Designing a minibinder against a Nitrososphaera output domain-containing protein

The target was an output domain-containing protein from Nitrososphaera, and the sequence used may represent just one of its domains.

Target sequence: MFVSLYSDTPPMESKPHRGQRRQQQAIADAILANIKEIFGWNVYDMMTRKIMENYLNNKIDIRTAIVEHPAVFERAFIGLIGPLGEKFLADVCEKVQSELDLDQSTRYSKAGDLAKYIRTASNSSSAA

The site was mostly helical, with a hydrophobic middle flanked by polar and charged residues. The starting binder, 75 residues long, lay across it with two helices.

Starting binder: SSDESEEEEELRAARRALRLFRKIMRELVREFAEDNGGEDDDDDRIEAIERELDRAQERFAKMLLRQIRRRRRND

Predicted structure:
Amino acid sequence: MFVSLYSDTPPMESKPHRGQRRQQQAIADAILANIKEIFGWNVYDMMTRKIMENYLNNKIDIRTAIVEHPAVFERAFIGLIGPLGEKFLADVCEKVQSELDLDQSTRYSKAGDLAKYIRTASNSSSAA
Amino acid sequence: SSDESEEEEELRAARRALRLFRKIMRELVREFAEDNGGEDDDDDRIEAIERELDRAQERFAKMLLRQIRRRRRND
Repeated sequence: MFVSLYSDTPPMESKPHRGQRRQQQAIADAILANIKEIFGWNVYDMMTRKIMENYLNNKIDIRTAIVEHPAVFERAFIGLIGPLGEKFLADVCEKVQSELDLDQSTRYSKAGDLAKYIRTASNSSSAA
Repeated sequence: SSDESEEEEELRAARRALRLFRKIMRELVREFAEDNGGEDDDDDRIEAIERELDRAQERFAKMLLRQIRRRRRND
């Protein structure tokens, strides 16, 4: 009766998300703080409710949307406030980059860039 | 000169974006007021919202002007 060990243990289960997830959440919090600061809390509450109702089916909160579905949030935000939203997000991302001391290779230039911005920023932080 | 023409286009685009932003936000405020049932106390909330929107629009205008001036400085 032999038991055991004709095969190596497989490579350990990798858990790549721990530091990246925390950094992504910090970026999301900083984005939302800048939106709230510019618009004020009454307007912010209206905007986030509208985004949740029309784009997120009231199933995901805004912070989770930025972390897990940044392209959907970006589309919702720009769709809500119009073309100014692109330039606003570029300004916000520049401030977030400074506030969190993110790598200069992390950039938001045009609509469609938010997912790449968040992914690149969370990767460069883990590389330090 | 071509730098002045680009600046004029950027200023016109910025003005259009700010006017559209104001129109969109007024519609959002109207929808919000309808959700609250249209009571008389809504005037105080609407006034607070309108002050916040004026402030946001002013901040956006300053942001856009800084971006335009930054480009012109490369002369």

All structures and changes in binding were computed, and none was measured. Each design was made from, and compared with, the best one so far, called the template. Mutations always refer to the binder.

The first design, Leu53Tyr, was a far poorer predicted binder. Leu53, in the second helix, had rested against target Val43, and with tyrosine there the binder could not be placed reliably. The larger, hydroxyl-bearing ring may not have fitted a space suited to leucine.

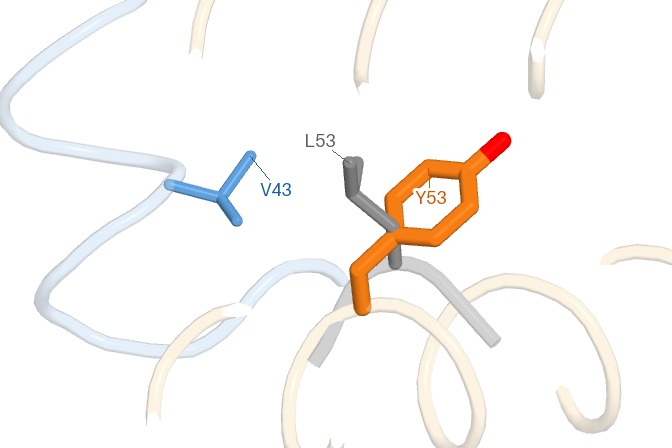
Leu53Tyr beside target Val43, with the old side chain gray, the new one orange and target residues blue. These views use one predicted model apiece and draw its polar contacts as dashes; only those that persist from model to model count as bonds in the text.

Glu52Met with Leu64Ile was predicted to be severely damaging, and no dependable complex emerged. In the second helix, Glu52 had lain against target Gly40 and Asn42, hydrogen bonding to Asn42 and to the backbone of Asn42 and Val43. Methionine is a poor substitute for such bonds. Leu64 had touched target Leu84 and Lys87, however, so either mutation could have contributed.

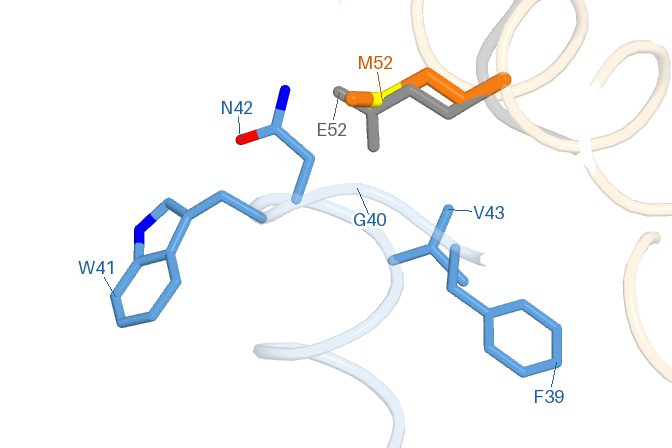
Glu52Met beside target residues Phe39 to Val43.

Leu18Trp, Ile24Ser and Glu52Arg together were far inferior by the score, leaving the binding mode uncertain. In the first helix, Leu18 had only grazed target Leu84, while Ile24 had covered target Ile81, a greasy surface ill suited to serine. Arginine reversed the charge at position 52. These effects could not be separated.

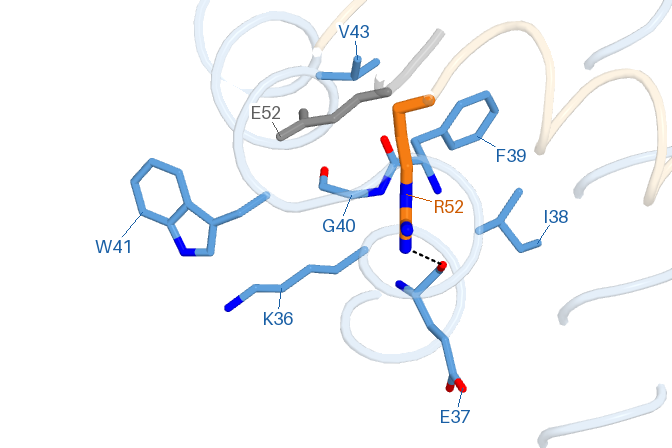
Glu52Arg with target Lys36 to Trp41 and Val43.

With Ala17Leu, Leu18Pro and Glu31Leu, the modelled interaction got much weaker and no trustworthy arrangement was found. Ala17 had touched target Leu84, and Glu31 had formed a salt bridge with target Lys50, which leucine cannot make. Proline, lacking a backbone NH, may also have disrupted the first helix.

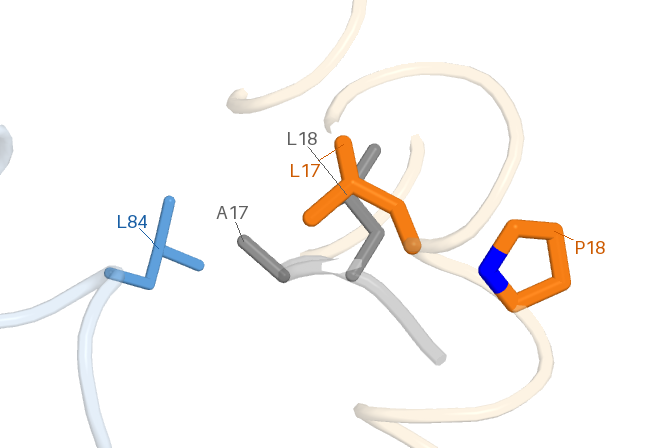
Ala17Leu and Leu18Pro near target Leu84, with the variant laid onto the earlier design's pose.

Ala17Leu with Met25Arg was predicted to be tolerated, with no real gain. Leu17 kept the contact with target Leu84, but Arg25 found no stable partner where methionine had met target Ile81. The binder shifted: its Arg16 reached Leu84 and its Leu20 reached Ile81, while Phe21 left Leu84, Ile24 left Ile81 and Leu28 left target Lys50. The new contacts may have offset the losses. The template stayed unchanged.

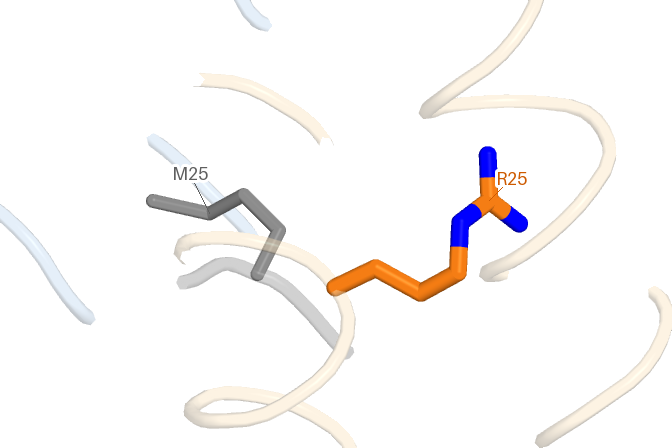
Met25Arg, with the old binder laid onto the new pose and no target residue near enough to draw.

Phe21Tyr with Glu52Leu was predicted to be very harmful, and the binder had no well-defined placement. Phe21 had sat among target Phe39, Ile81 and Leu84, a nonpolar setting where a hydroxyl might lack a partner. Leucine at 52 could not supply glutamate's hydrogen bonds. Both were plausible causes.

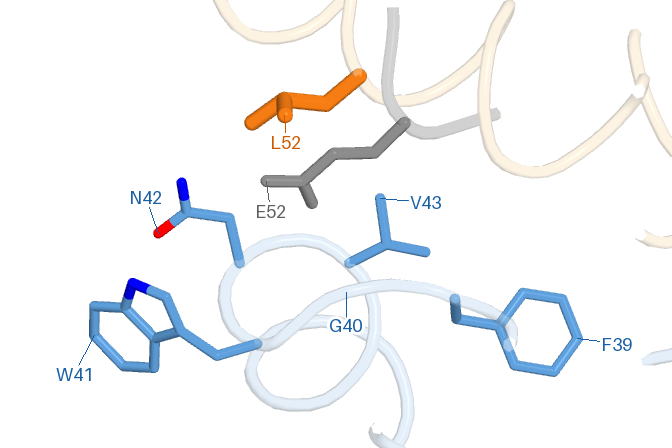
Glu52Leu beside target residues Phe39 to Val43.

Arg59Lys gave a better predicted binder and became the template. Like arginine, the lysine in the second helix hydrogen bonded to the backbone of target Glu37 and lay along Ile38. Both residues offer a donor at the end of a long chain, and the unchanged contacts did not explain the gain.

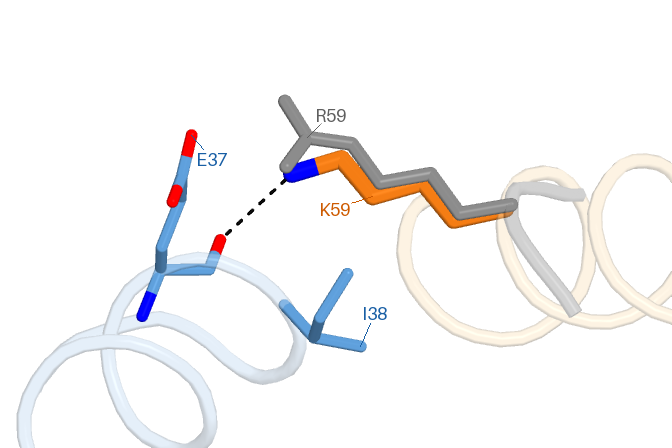
Arg59Lys with target Glu37 and Ile38.

Ala13Glu was predicted to be harmless but brought no benefit, and it was not kept. Neither side chain at this first-helix position made lasting contact with the target, which probably explained why the added charge mattered so little.

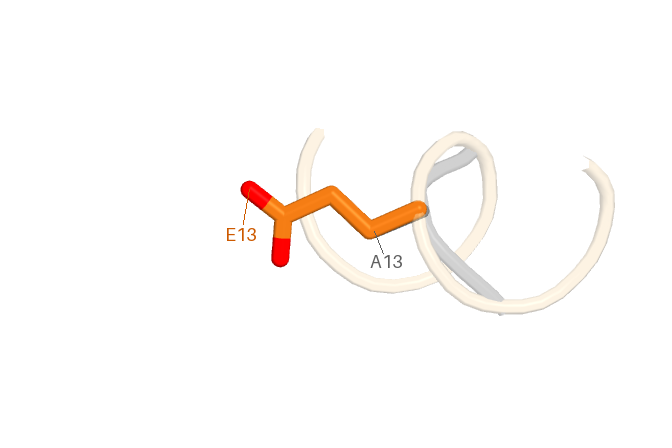
Ala13Glu, with no target residue near enough to draw.

Glu52Ile alone made the modelled interaction much weaker, with no credible bound structure. This design isolated position 52. The bonds to the backbone of target Asn42 and Val43 lay near the start of a helix, where free NH groups welcome a carboxylate. Isoleucine cannot accept such bonds, and their loss probably also contributed to the earlier results with methionine, arginine and leucine.

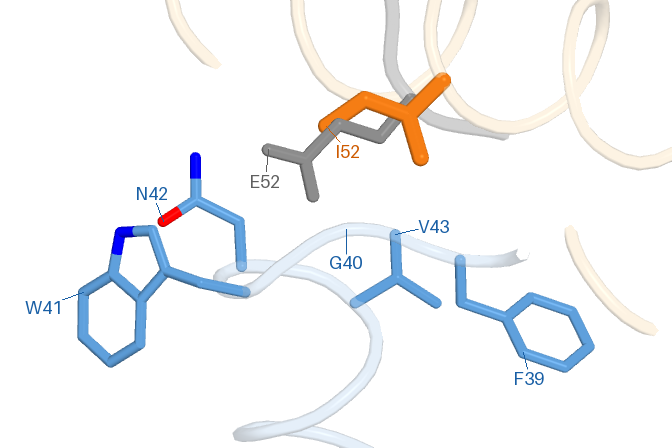
Glu52Ile beside target residues Phe39 to Val43.

Val29Ile, Asp42Val and Ile49Leu together were about level with the template by the score and were not adopted. Ile29, in the first helix, still touched target Met46, and Leu49, in the second, still met target Asn42, Val43 and Met46. Binder position 42 had no lasting contact in either form. Elsewhere, Leu53 lost target Val43 and Gln67 lost a hydrogen bond to the backbone of target Lys87. The conservative swaps seemed to preserve the hydrophobic fit.

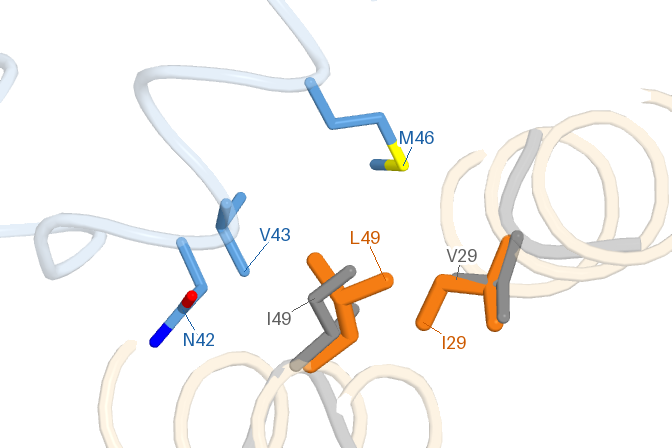
Ile49Leu and Val29Ile with target Asn42, Val43 and Met46.

Phe21Met, Glu52His and Arg66Lys produced a far poorer predicted binder that could not be positioned with confidence. Methionine removed the ring from the hydrophobic cluster at position 21, and histidine removed the carboxylate at 52. Arg66, in the second helix, had paired with target Asp91 while lying near the like-charged Lys95. Losing Glu52 may have been enough, though the other mutations were not cleared.

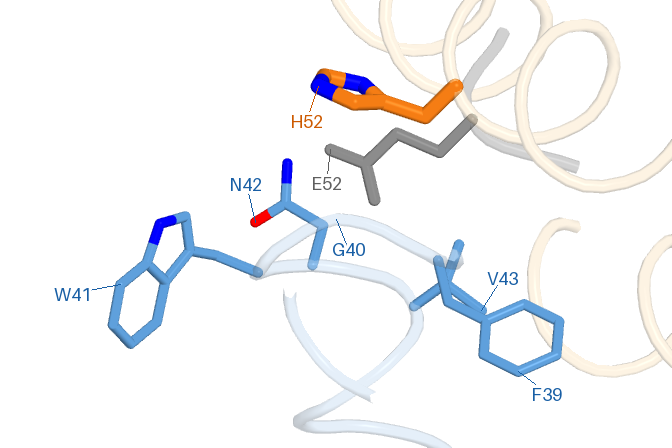
Glu52His beside target residues Phe39 to Val43.

Ile24Lys with Ile49Leu was predicted to be tolerated, without displacing the template. Lys24 kept the contact with target Ile81 and also reached Gly82, while Leu49 retained isoleucine's partners. Lysine's hydrocarbon stem could presumably cover Ile81 while its charged tip stayed in solvent.

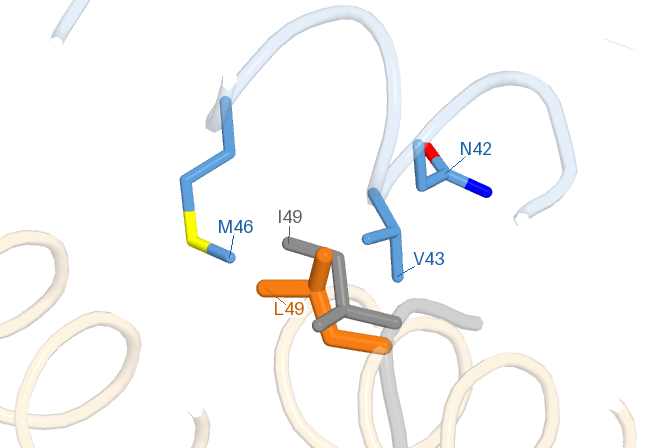
Ile49Leu with target Asn42, Val43 and Met46.

Met25Ile was inferior by the score. The side chain left target Ile81 and met Val43 and Met47 instead, and binder Arg45 no longer lay near the like-charged target Arg49. Since the design carrying arginine at 25 had also lost that residue's Ile81 contact without a net penalty, this loss alone was not a sufficient explanation. Isoleucine's stiff, branched shape may have fitted less well.

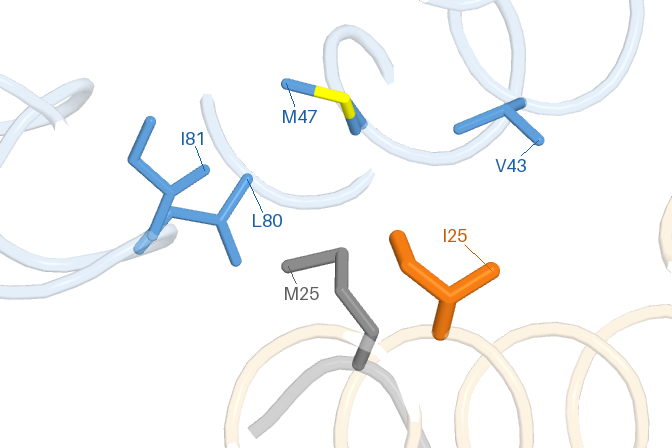
Met25Ile among target Val43, Met47, Leu80 and Ile81.

Combining Ala17Leu, Val29Ile and Ile49Leu was predicted to be advantageous, and all three entered the template. Ala17 had only brushed target Leu84 in the outgoing template, whereas Leu17 lay against Pro83. Ile29 stayed on target Met46, and Leu49 kept Asn42 and Val43 but left Met46. Binder Leu53 lost Val43, and binder Arg45 lost both a salt bridge to target Asp45 and its proximity to Arg49. Added hydrophobic cover at 17 may have helped, but each mutation had appeared earlier in a neutral combination, and none could be credited alone.

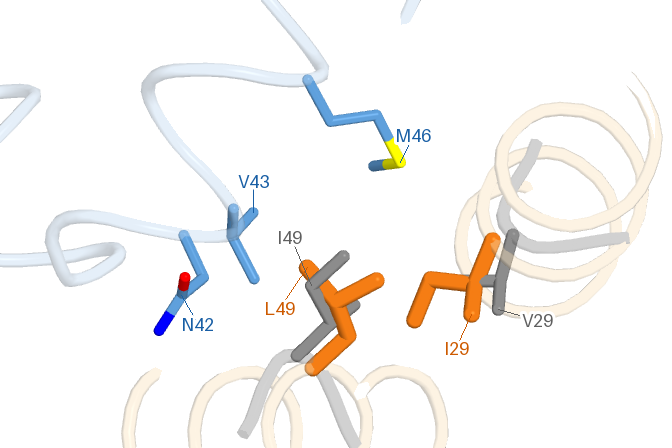
Ile49Leu and Val29Ile shown with target Asn42, Val43 and Met46.

With Phe60Leu and Gln67Arg, both in the second helix, the modelled interaction got stronger, and this design became the template. Leu60 kept phenylalanine's contacts with target Ile38, Phe39, Leu84 and Phe88. Gln67 had bonded to the backbone of target Lys87, whereas Arg67 lay against Asp91 and formed salt bridges with it and Glu94. Binder Leu17 and Leu18 gained contact with Leu84 as Leu64 lost it. Charge pairing, repacking or both could have produced the gain.

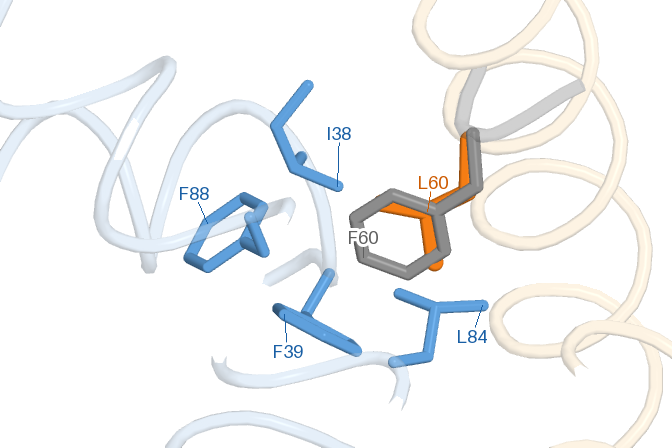
Phe60Leu among target Ile38, Phe39, Leu84 and Phe88.

Leu28Phe with Glu52Arg was predicted to be highly damaging, and no reliable complex was obtained. Leu28, in the first helix, had fitted against target Met46, Lys50 and Leu80, where a ring might have been crowded. Arginine again put a hydrogen bond donor at 52, where the target backbone appeared to need an acceptor.

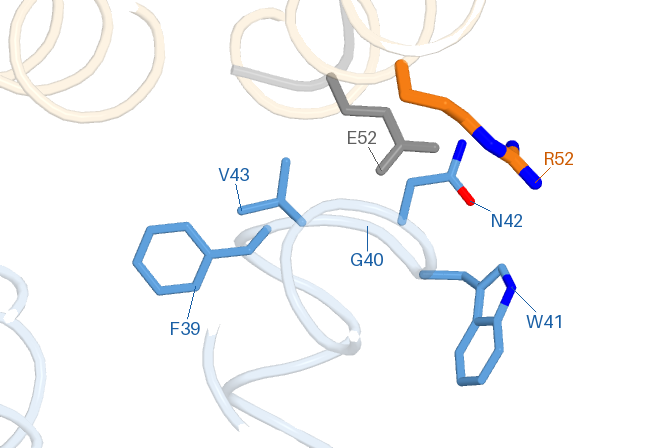
Glu52Arg beside target residues Phe39 to Val43.

The best design overall carried Ala17Leu, Val29Ile, Ile49Leu, Arg59Lys, Phe60Leu and Gln67Arg. It was a far better predicted binder than the start, and its interface was modelled with confidence.

Final binder: SSDESEEEEELRAARRLLRLFRKIMRELIREFAEDNGGEDDDDDRIEALERELDRAQEKLAKMLLRRIRRRRRND

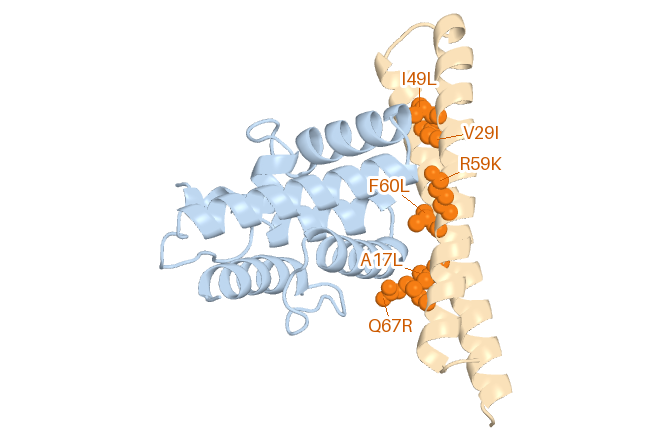
The final complex, with the target pale blue, the binder pale orange and side chains that differ from the start as orange spheres.

The predictions favored, most clearly, glutamate at binder position 52, bonding to target Asn42 and Val43. Every design that replaced it fared much worse, although only isoleucine was tested alone. Around it they favored hydrophobic cover: binder Phe21 and Leu60 against target Phe39 and Leu84, leucines at 17 and 18 by Leu84, Leu28 and Ile29 on Met46, and Leu49 by Val43. Position 24 accepted either isoleucine or lysine over Ile81.

At the edges, the favored design had lysine at 59 for the backbone of target Glu37, and arginines at 66, 67 and 70 facing the acidic patch of Asp91 and Glu94. The predictions argued against replacing Glu52, against tyrosine at 53 and against isoleucine at 25, and less directly against proline within the first helix.